User: The target is the DUF1795 domain-containing protein from Roseimaritima.

Target sequence: MPATFDDFGVRFMYPDNWEVAERTASDDSVGVTIESPDGTFFSFNRYPDLASAAELMADVEAAMRSEYDELEVHVPQCDDAGEGELIRDLQFYYLDLLIVSRNLIIPDGNDLLLIQMQSENRDFEKNELVFAAMLKTLRDHLAESAPHRSETRLTADPRNAGGV

Starting minibinder: MSEESKKKRERVFREMERFLVEMLEYLGLPELVEEVLEEVEREINEMSDEELEEFKKEFLKFMFSFYRLARQ

Predicted structure:
Amino acid sequence: MPATFDDFGVRFMYPDNWEVAERTASDDSVGVTIESPDGTFFSFNRYPDLASAAELMADVEAAMRSEYDELEVHVPQCDDAGEGELIRDLQFYYLDLLIVSRNLIIPDGNDLLLIQMQSENRDFEKNELVFAAMLKTLRDHLAESAPHRSETRLTADPRNAGGV
Amino acid sequence: MSEESKKKRERVFREMERFLVEMLEYLGLPELVEEVLEEVEREINEMSDEELEEFKKEFLKFMFSFYRLARQ
Repeated sequence: MPATFDDFGVRFMYPDNWEVAERTASDDSVGVTIESPDGTFFSFNRYPDLASAAELMADVEAAMRSEYDELEVHVPQCDDAGEGELIRDLQFYYLDLLIVSRNLIIPDGNDLLLIQMQSENRDFEKNELVFAAMLKTLRDHLAESAPHRSETRLTADPRNAGGV
Repeated sequence: MSEESKKKRERVFREMERFLVEMLEYLGLPELVEEVLEEVEREINEMSDEELEEFKKEFLKFMFSFYRLARQ
């Protein structure tokens, strides 16, 4: 029977044997990390009033590269990113394990949601359908709120991004 | 234990060592570094290959949890 997360303007379902490992509320962002028993995790962070997905992704890549200088960055072969979204797989070795971090940025109103799905590669493959299901429930909820997000989408012109 | 297995464990230990030193310094416990490292090194060398693979996954889980908390 699945569990539900519903806070910070984000709702999604996850396996009931996964646990909330961390809930963050700071000046810069809010978010949650849901962790499986095998150490796989699915997290999101909401960054308020941030318009550039490309800049946020570059920041994520830079932070990861500061820890893992042999980081490889790929666009997933099955690119599920919708309009205005950005997705990257970040890969590195640690303890002779290949670690995959799939990073997806979804605009939501004036905010950006950064979703991170991470595990050792073999566990990532096992959990790919679970991640897809969690994402689908998250996207369905975002779509149900579409009039508010559509307003932002319809009015998301250069003025909201500090335009010129 | 084969030479290849010994080299693997040494490499694993060195990567764990870098994190453990960082964590203990962050926590204000640098005096525990040598004791912790000696214990971890001994345990790694005594594990079977299967036990080591499980330990590596638990260590990875622990390390990423620590980084999330420390970076708030």

Model: All structures and binding effects here are computational predictions, with no experimental measurements behind them.

User: What do the binder changes F59L and L69N do?

Model: Predicted affinity falls, so the starting design remains the reference. In helix 3, L59 keeps its predecessor's contact with target L95 and adds Y94, while position 69 still only grazes target E22. In helix 1, binder E15 loses its backbone-mediated hydrogen bonds and M16 leaves target L95, which may explain the drop.

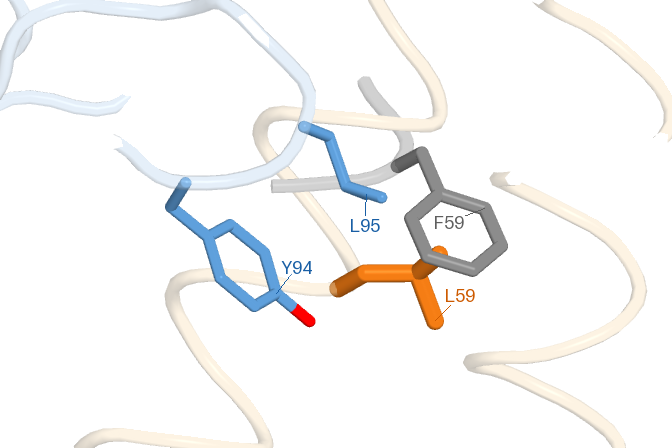
F59L beside target Y94 and L95, with the old side chain gray, the new one orange and target residues blue. Throughout, dashed lines are the polar contacts of just the one model drawn; the text goes by what most predictions agree on, which may be fewer bonds.

User: What about S65R and R68F, both in helix 3?

Model: This mutant ranks better and becomes the reference. S65 has no steady partner, whereas R65 forms a salt bridge with target E35 and touches F41. Position 68 trades salt bridges to target E22 and E35 for packing against F41, S43 and Q118, keeping T33. A ring plausibly suits this strand surface while R65 takes over the charge pairing.

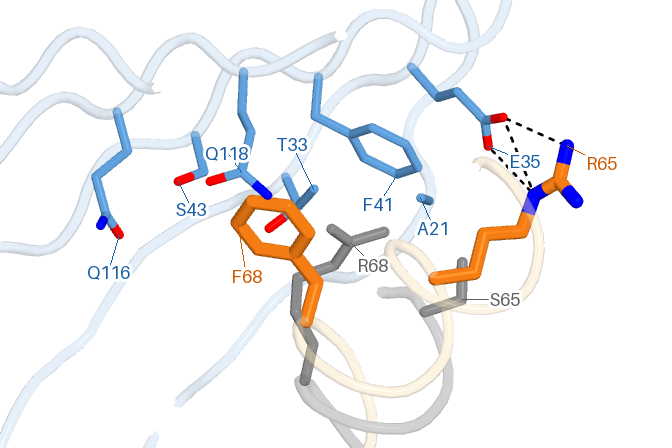
R68F and S65R with target T33, E35, F41, S43 and Q118.

User: And F64Y with F68M?

Model: Predicted affinity is lower. Binder F64 contacts target F41, I99, Q118 and S119, but Y64 retains only F41. M68 leaves target F41, S43 and Q118 for A21 and E22. Both positions seem to cover the strands less well.

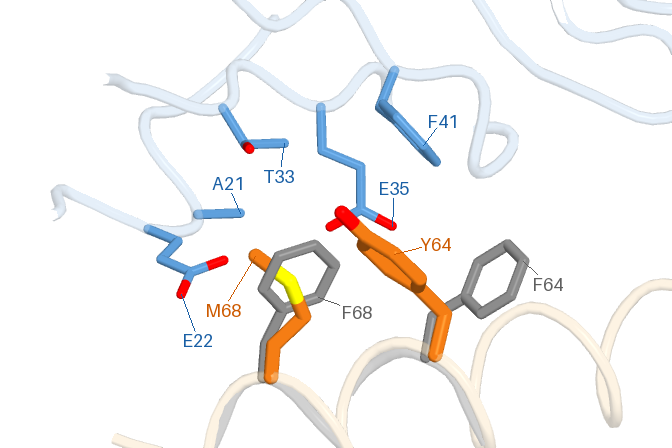
F68M and F64Y near target E22, T33 and F41, with the old binder laid onto the new pose.

User: How does F64T with R65E fare?

Model: It ranks about the same, and the reference stays. T64 keeps only target F41, and E65 faces target E35 with a like charge instead of a salt bridge. New bridges, from binder R18 to target E67 and binder E53 to target R122, may compensate.

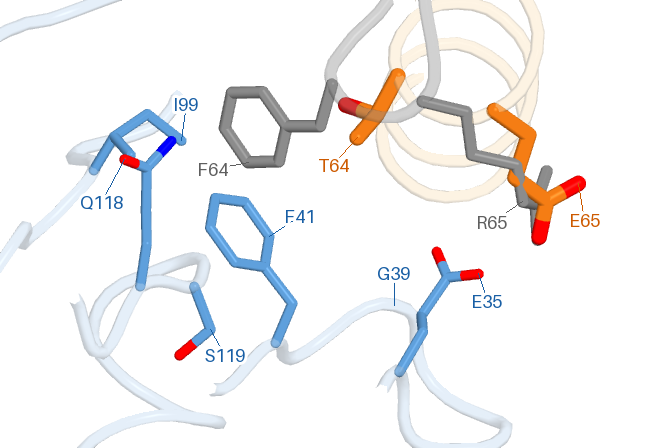
F64T and R65E with target E35, F41 and I99.

User: What happens with D49E and L69A in helix 3?

Model: Predicted affinity rises, and both changes carry forward. Position 49 has no lasting target contact either way, and A69 touches target E22 as leucine does. Binder R71 gains hydrogen bonds to target S43 and Q116, perhaps because the smaller alanine lets the nearby loop settle, though neither change is tested alone.

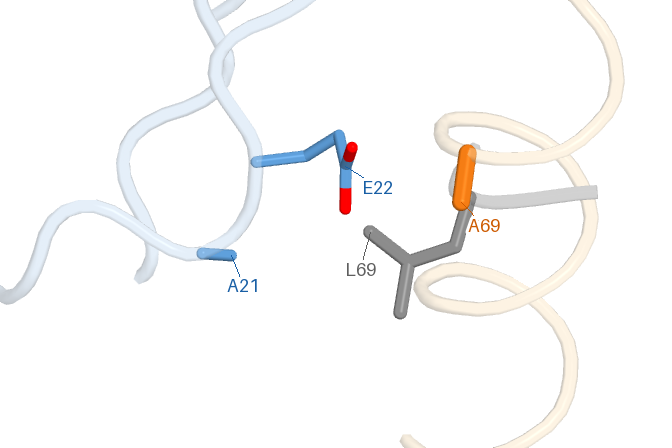
L69A beside target A21 and E22.

User: What about E15D, E22K and K61R together?

Model: They are predicted to stabilize the complex, giving a new reference. In helix 1, D15 preserves the contacts with target Y94 and L95, and K22 turns a like-charge encounter with target E67 into a salt bridge. R61 still touches target G39, adding a bridge to E35 and a hydrogen bond to the P37 backbone. Better charge matching probably contributes.

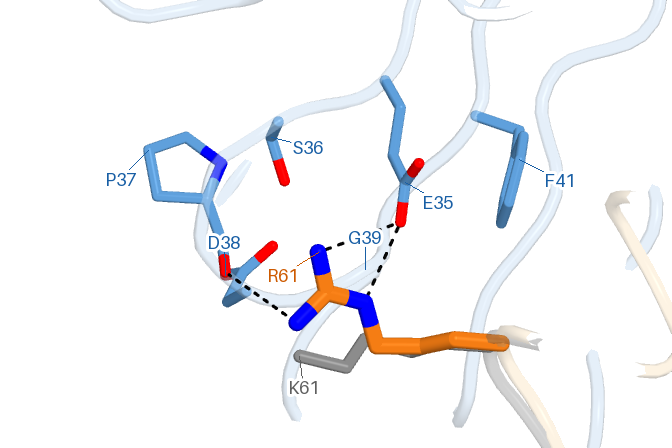
K61R with target E35, P37 and G39.

User: And M16N with R18M in helix 1?

Model: The mutant ranks far worse, with no reliable binding pose. In the reference, M16 rests against target L95 and R18 only brushes target Y94. Putting polar asparagine beside that leucine may be costly.

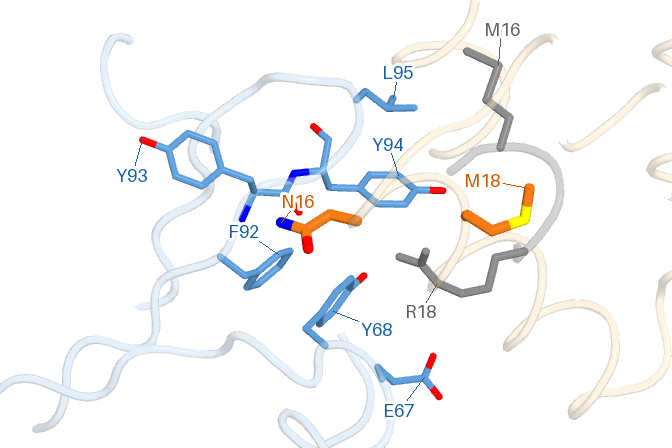
M16N and R18M laid onto the reference pose, near target Y94 and L95.

User: What do D15M and K56Y do?

Model: Predicted affinity falls sharply, and the binder cannot be placed with confidence. Binder D15 and K56 both hydrogen-bond to the backbone of target L95, from helices 1 and 3. The more hydrophobic replacements presumably lose this polar grip on the loop.

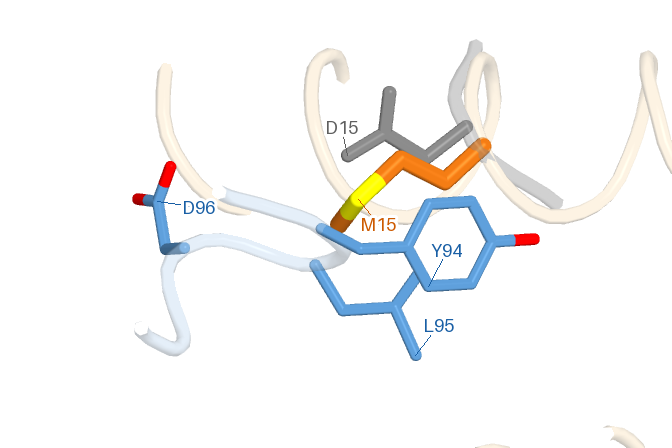
D15M laid onto the reference pose, beside target Y94, L95 and D96.

User: How about K56W with R71S?

Model: Predicted affinity is much lower, and the pose is again uncertain. Tryptophan probably cannot mimic lysine's bond to the target L95 backbone, while serine seems too short for arginine's bonds to target S43, N45 and Q116.

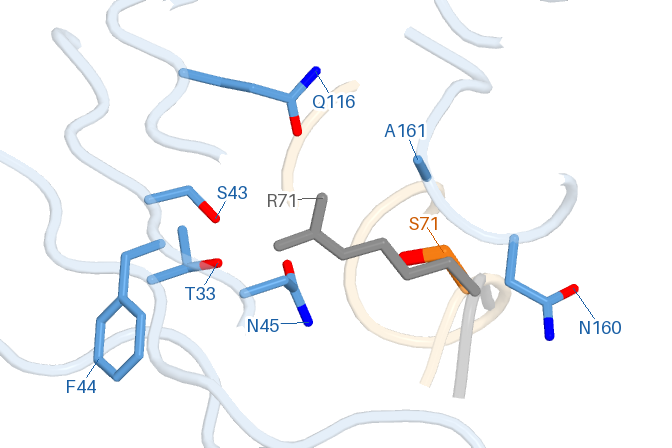
R71S laid onto the reference pose, near target S43, N45 and Q116.

User: And Y67R with R71G?

Model: This pair ranks worse. Binder position 67 exchanges packing against target G163 and V164 for a salt bridge with target E67. Glycine at 71 gives up the hydrogen bonds to target S43, N45 and Q116, and the new bridge apparently cannot cover the losses.

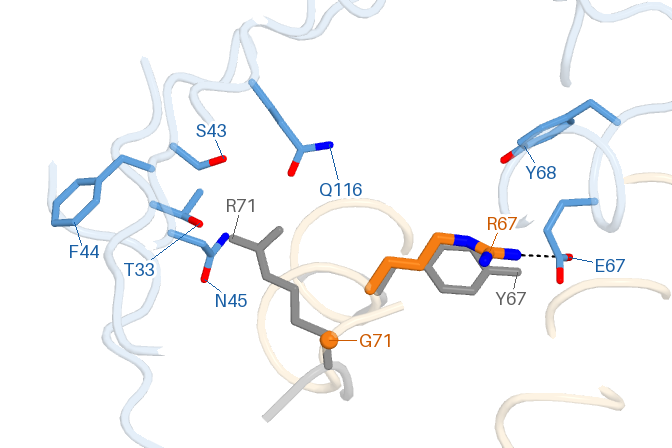
Y67R and R71G with target S43, N45, E67 and Q116.

User: What comes of Y67F and F68R?

Model: They are predicted to destabilize the complex substantially. F67 loses tyrosine's contacts with target G163 and V164, and R68 keeps target T33 but leaves F41 and S43. Binder F64 also slips off target I99. A flexible, charged side chain at 68 looks like a poor substitute for the ring.

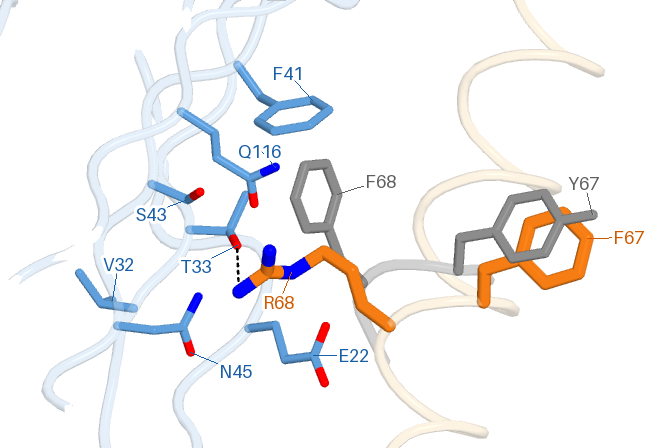
F68R and Y67F near target T33, F41 and S43.

User: What about K56Q with R65E?

Model: Predicted affinity falls steeply. Q56 keeps the hydrogen bond to the target L95 backbone but loses lysine's packing against L95 and L97. E65 replaces the bridge to target E35 with a like charge. Because R65E is tolerated alongside F64T, suspicion leans toward K56Q, although the backgrounds differ.

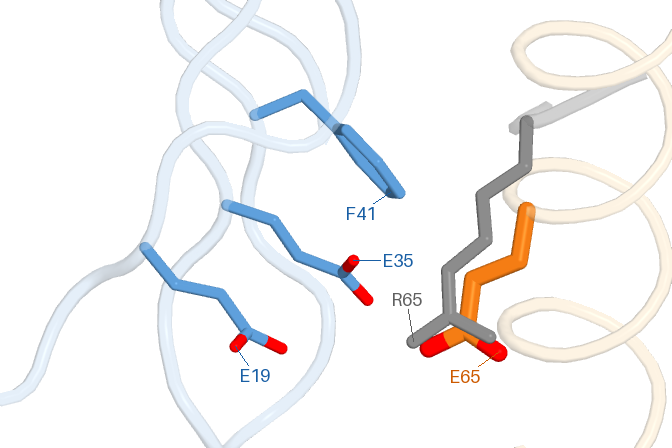
R65E beside target E35 and F41.

User: How do F59I, L60A and Q72H fare?

Model: They rank far worse, and no dependable pose emerges. In the reference, F59 contacts target L95, L60 contacts target Y94 and I99, and the terminal Q72 hydrogen-bonds to target T24. Shrinking the hydrophobic side chains could leave a gap, but the changes cannot be separated.

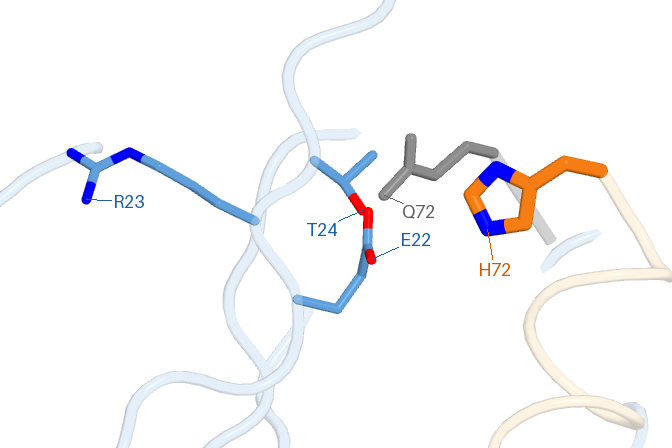
Q72H laid onto the reference pose, near target E22, R23 and T24.

User: And M63S with A70T in helix 3?

Model: Predicted affinity is higher, making this the reference. S63 keeps methionine's contact with target Y94 and adds a hydrogen bond to it, while position 70 still has no steady partner. Binder Y67 gains a hydrogen bond to target Q116, and R71 to the target F44 backbone. These gains seem to outweigh some lost contact at binder D15 and K56.

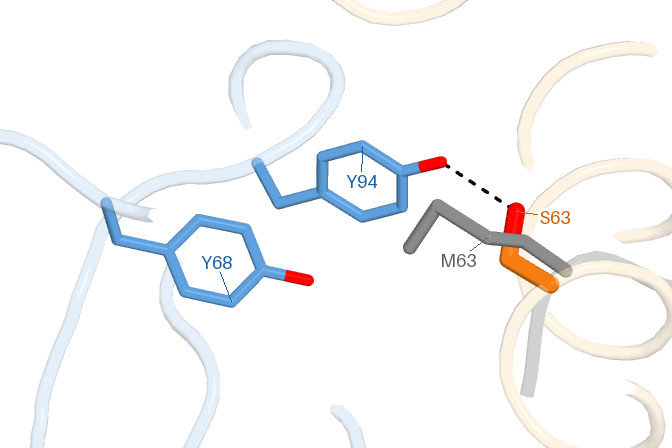
M63S with target Y68 and Y94.

User: What do K56L and F68L do?

Model: The mutant ranks much worse. Leucine at 56 cannot supply the hydrogen bond to target L95 and scarcely reaches L97. L68 holds target T33 and F41 but loses S43, Q116 and Q118, and binder Y67 and R71 shed hydrogen bonds. Hydrophobicity alone appears insufficient here.

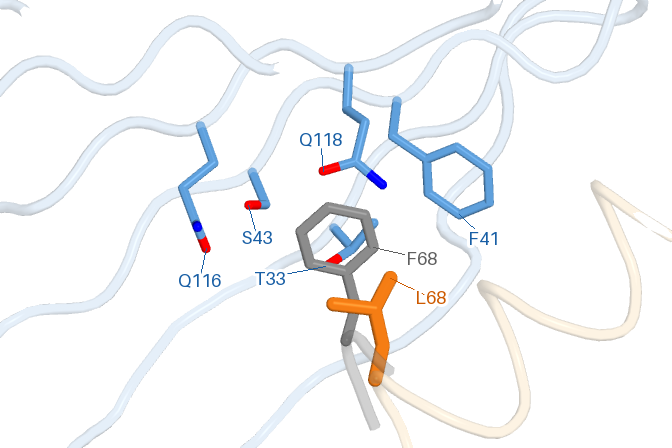
F68L against target T33, F41, S43, Q116 and Q118.

User: What about R11V with F68Y?

Model: Predicted affinity is essentially unchanged, so the reference stands. V11 loses helix 1's salt bridge to target D96. Y68 retains most of the ring's packing and hydrogen-bonds to target Q116. Either both changes are mild or their effects cancel.

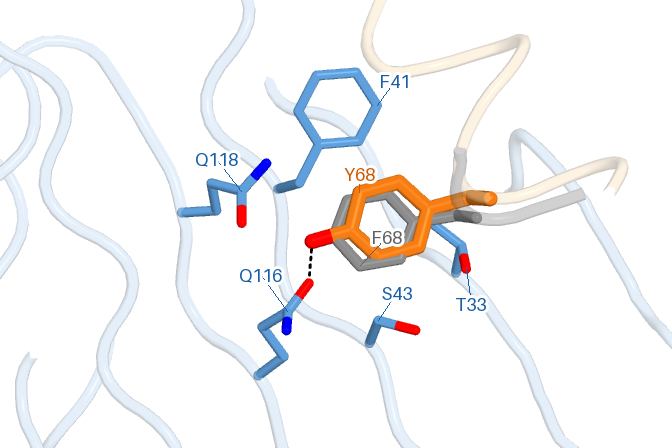
F68Y against target T33, F41, S43 and Q116.

User: And M16F with A69L?

Model: The pair is predicted to destabilize the complex greatly. Unlike methionine, F16 hardly meets target L95, while L69 touches target E22 just as alanine does. Binder K56, Y67 and R71 all lose hydrogen bonding, suggesting that the added bulk disturbs the wider fit.

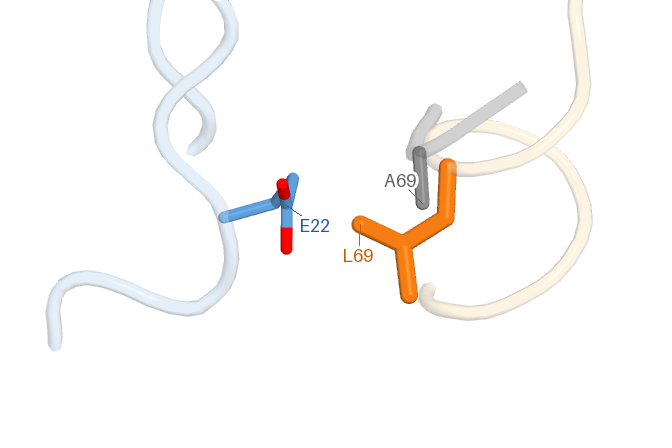
A69L beside target E22.

User: How does F59T with F68I compare?

Model: Predicted affinity is far lower. T59 still touches target L95, but I68 abandons the patch around target F41 for E22. Hydrogen bonds from binder K56, R61 and Y67 disappear, and new bridges from binder K57 to target E120 and D123 apparently fail to compensate.

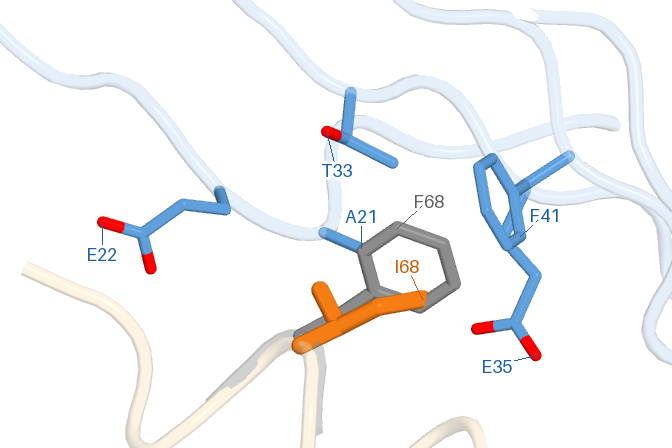
F68I near target E22, T33 and F41, with the old binder laid onto the new pose.

User: What about R61L, Y67R and Q72H?

Model: Together they rank far worse. L61 lies against target G39 and F41 but loses arginine's bonds to E35 and P37. R67 gives up the hydrogen bond to target Q116, and H72 the one to target Y47. Extra packing seems unable to replace these polar links.

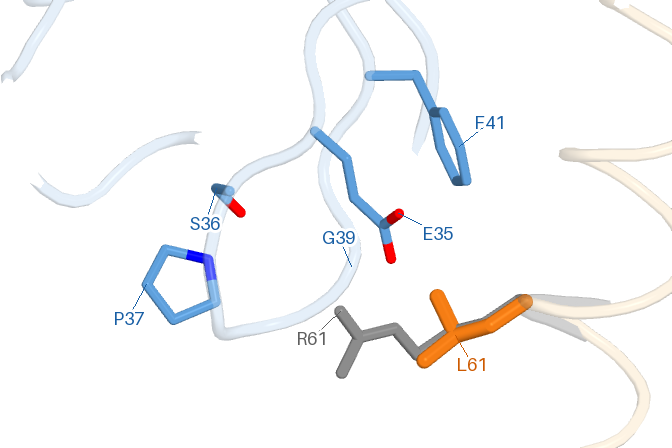
R61L with target E35, P37, G39 and F41.

User: Which design is best overall?

Model: The reference established by M63S and A70T, which ranks far better than the start and has a confidently predicted interface. It also carries E15D, E22K, D49E, K61R, S65R, R68F and L69A.

Final sequence: MSEESKKKRERVFRDMERFLVKMLEYLGLPELVEEVLEEVEREINEMSEEELEEFKKEFLRFSFRFYFATRQ

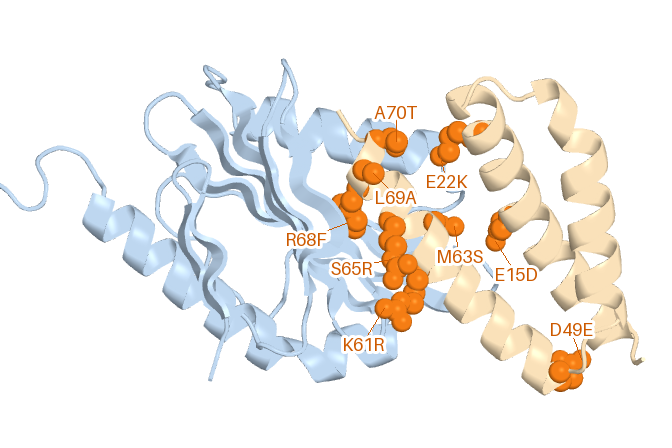
The final complex, with the target pale blue, the binder pale orange and side chains that differ from the start as orange spheres.

User: What does this target want from a binder?

Model: Every mutant combines changes, so individual roles are inferred. Around target Y94, L95 and I99, the predictions favor hydrophobic packing from binder M16, F59 and L60, with hydrogen bonds from D15, S63 and K56. Lysine seems to suit position 56 because it offers both a donor and a long stem for packing.

On the strands around target F41, they favor an aromatic ring at binder position 68, either phenylalanine or tyrosine. Binder F64 extends that packing but appears more replaceable. Alongside, they favor positive binder residues facing target acids, R61 and R65 at E35 and K22 at E67, plus hydrogen bonds from binder Y67 and R71 around target Q116 and a small residue at 69.

The predictions argue against replacing binder K56, putting a nonaromatic residue at 68, shrinking 59 and 60, or removing the long polar side chains at 61 and 71.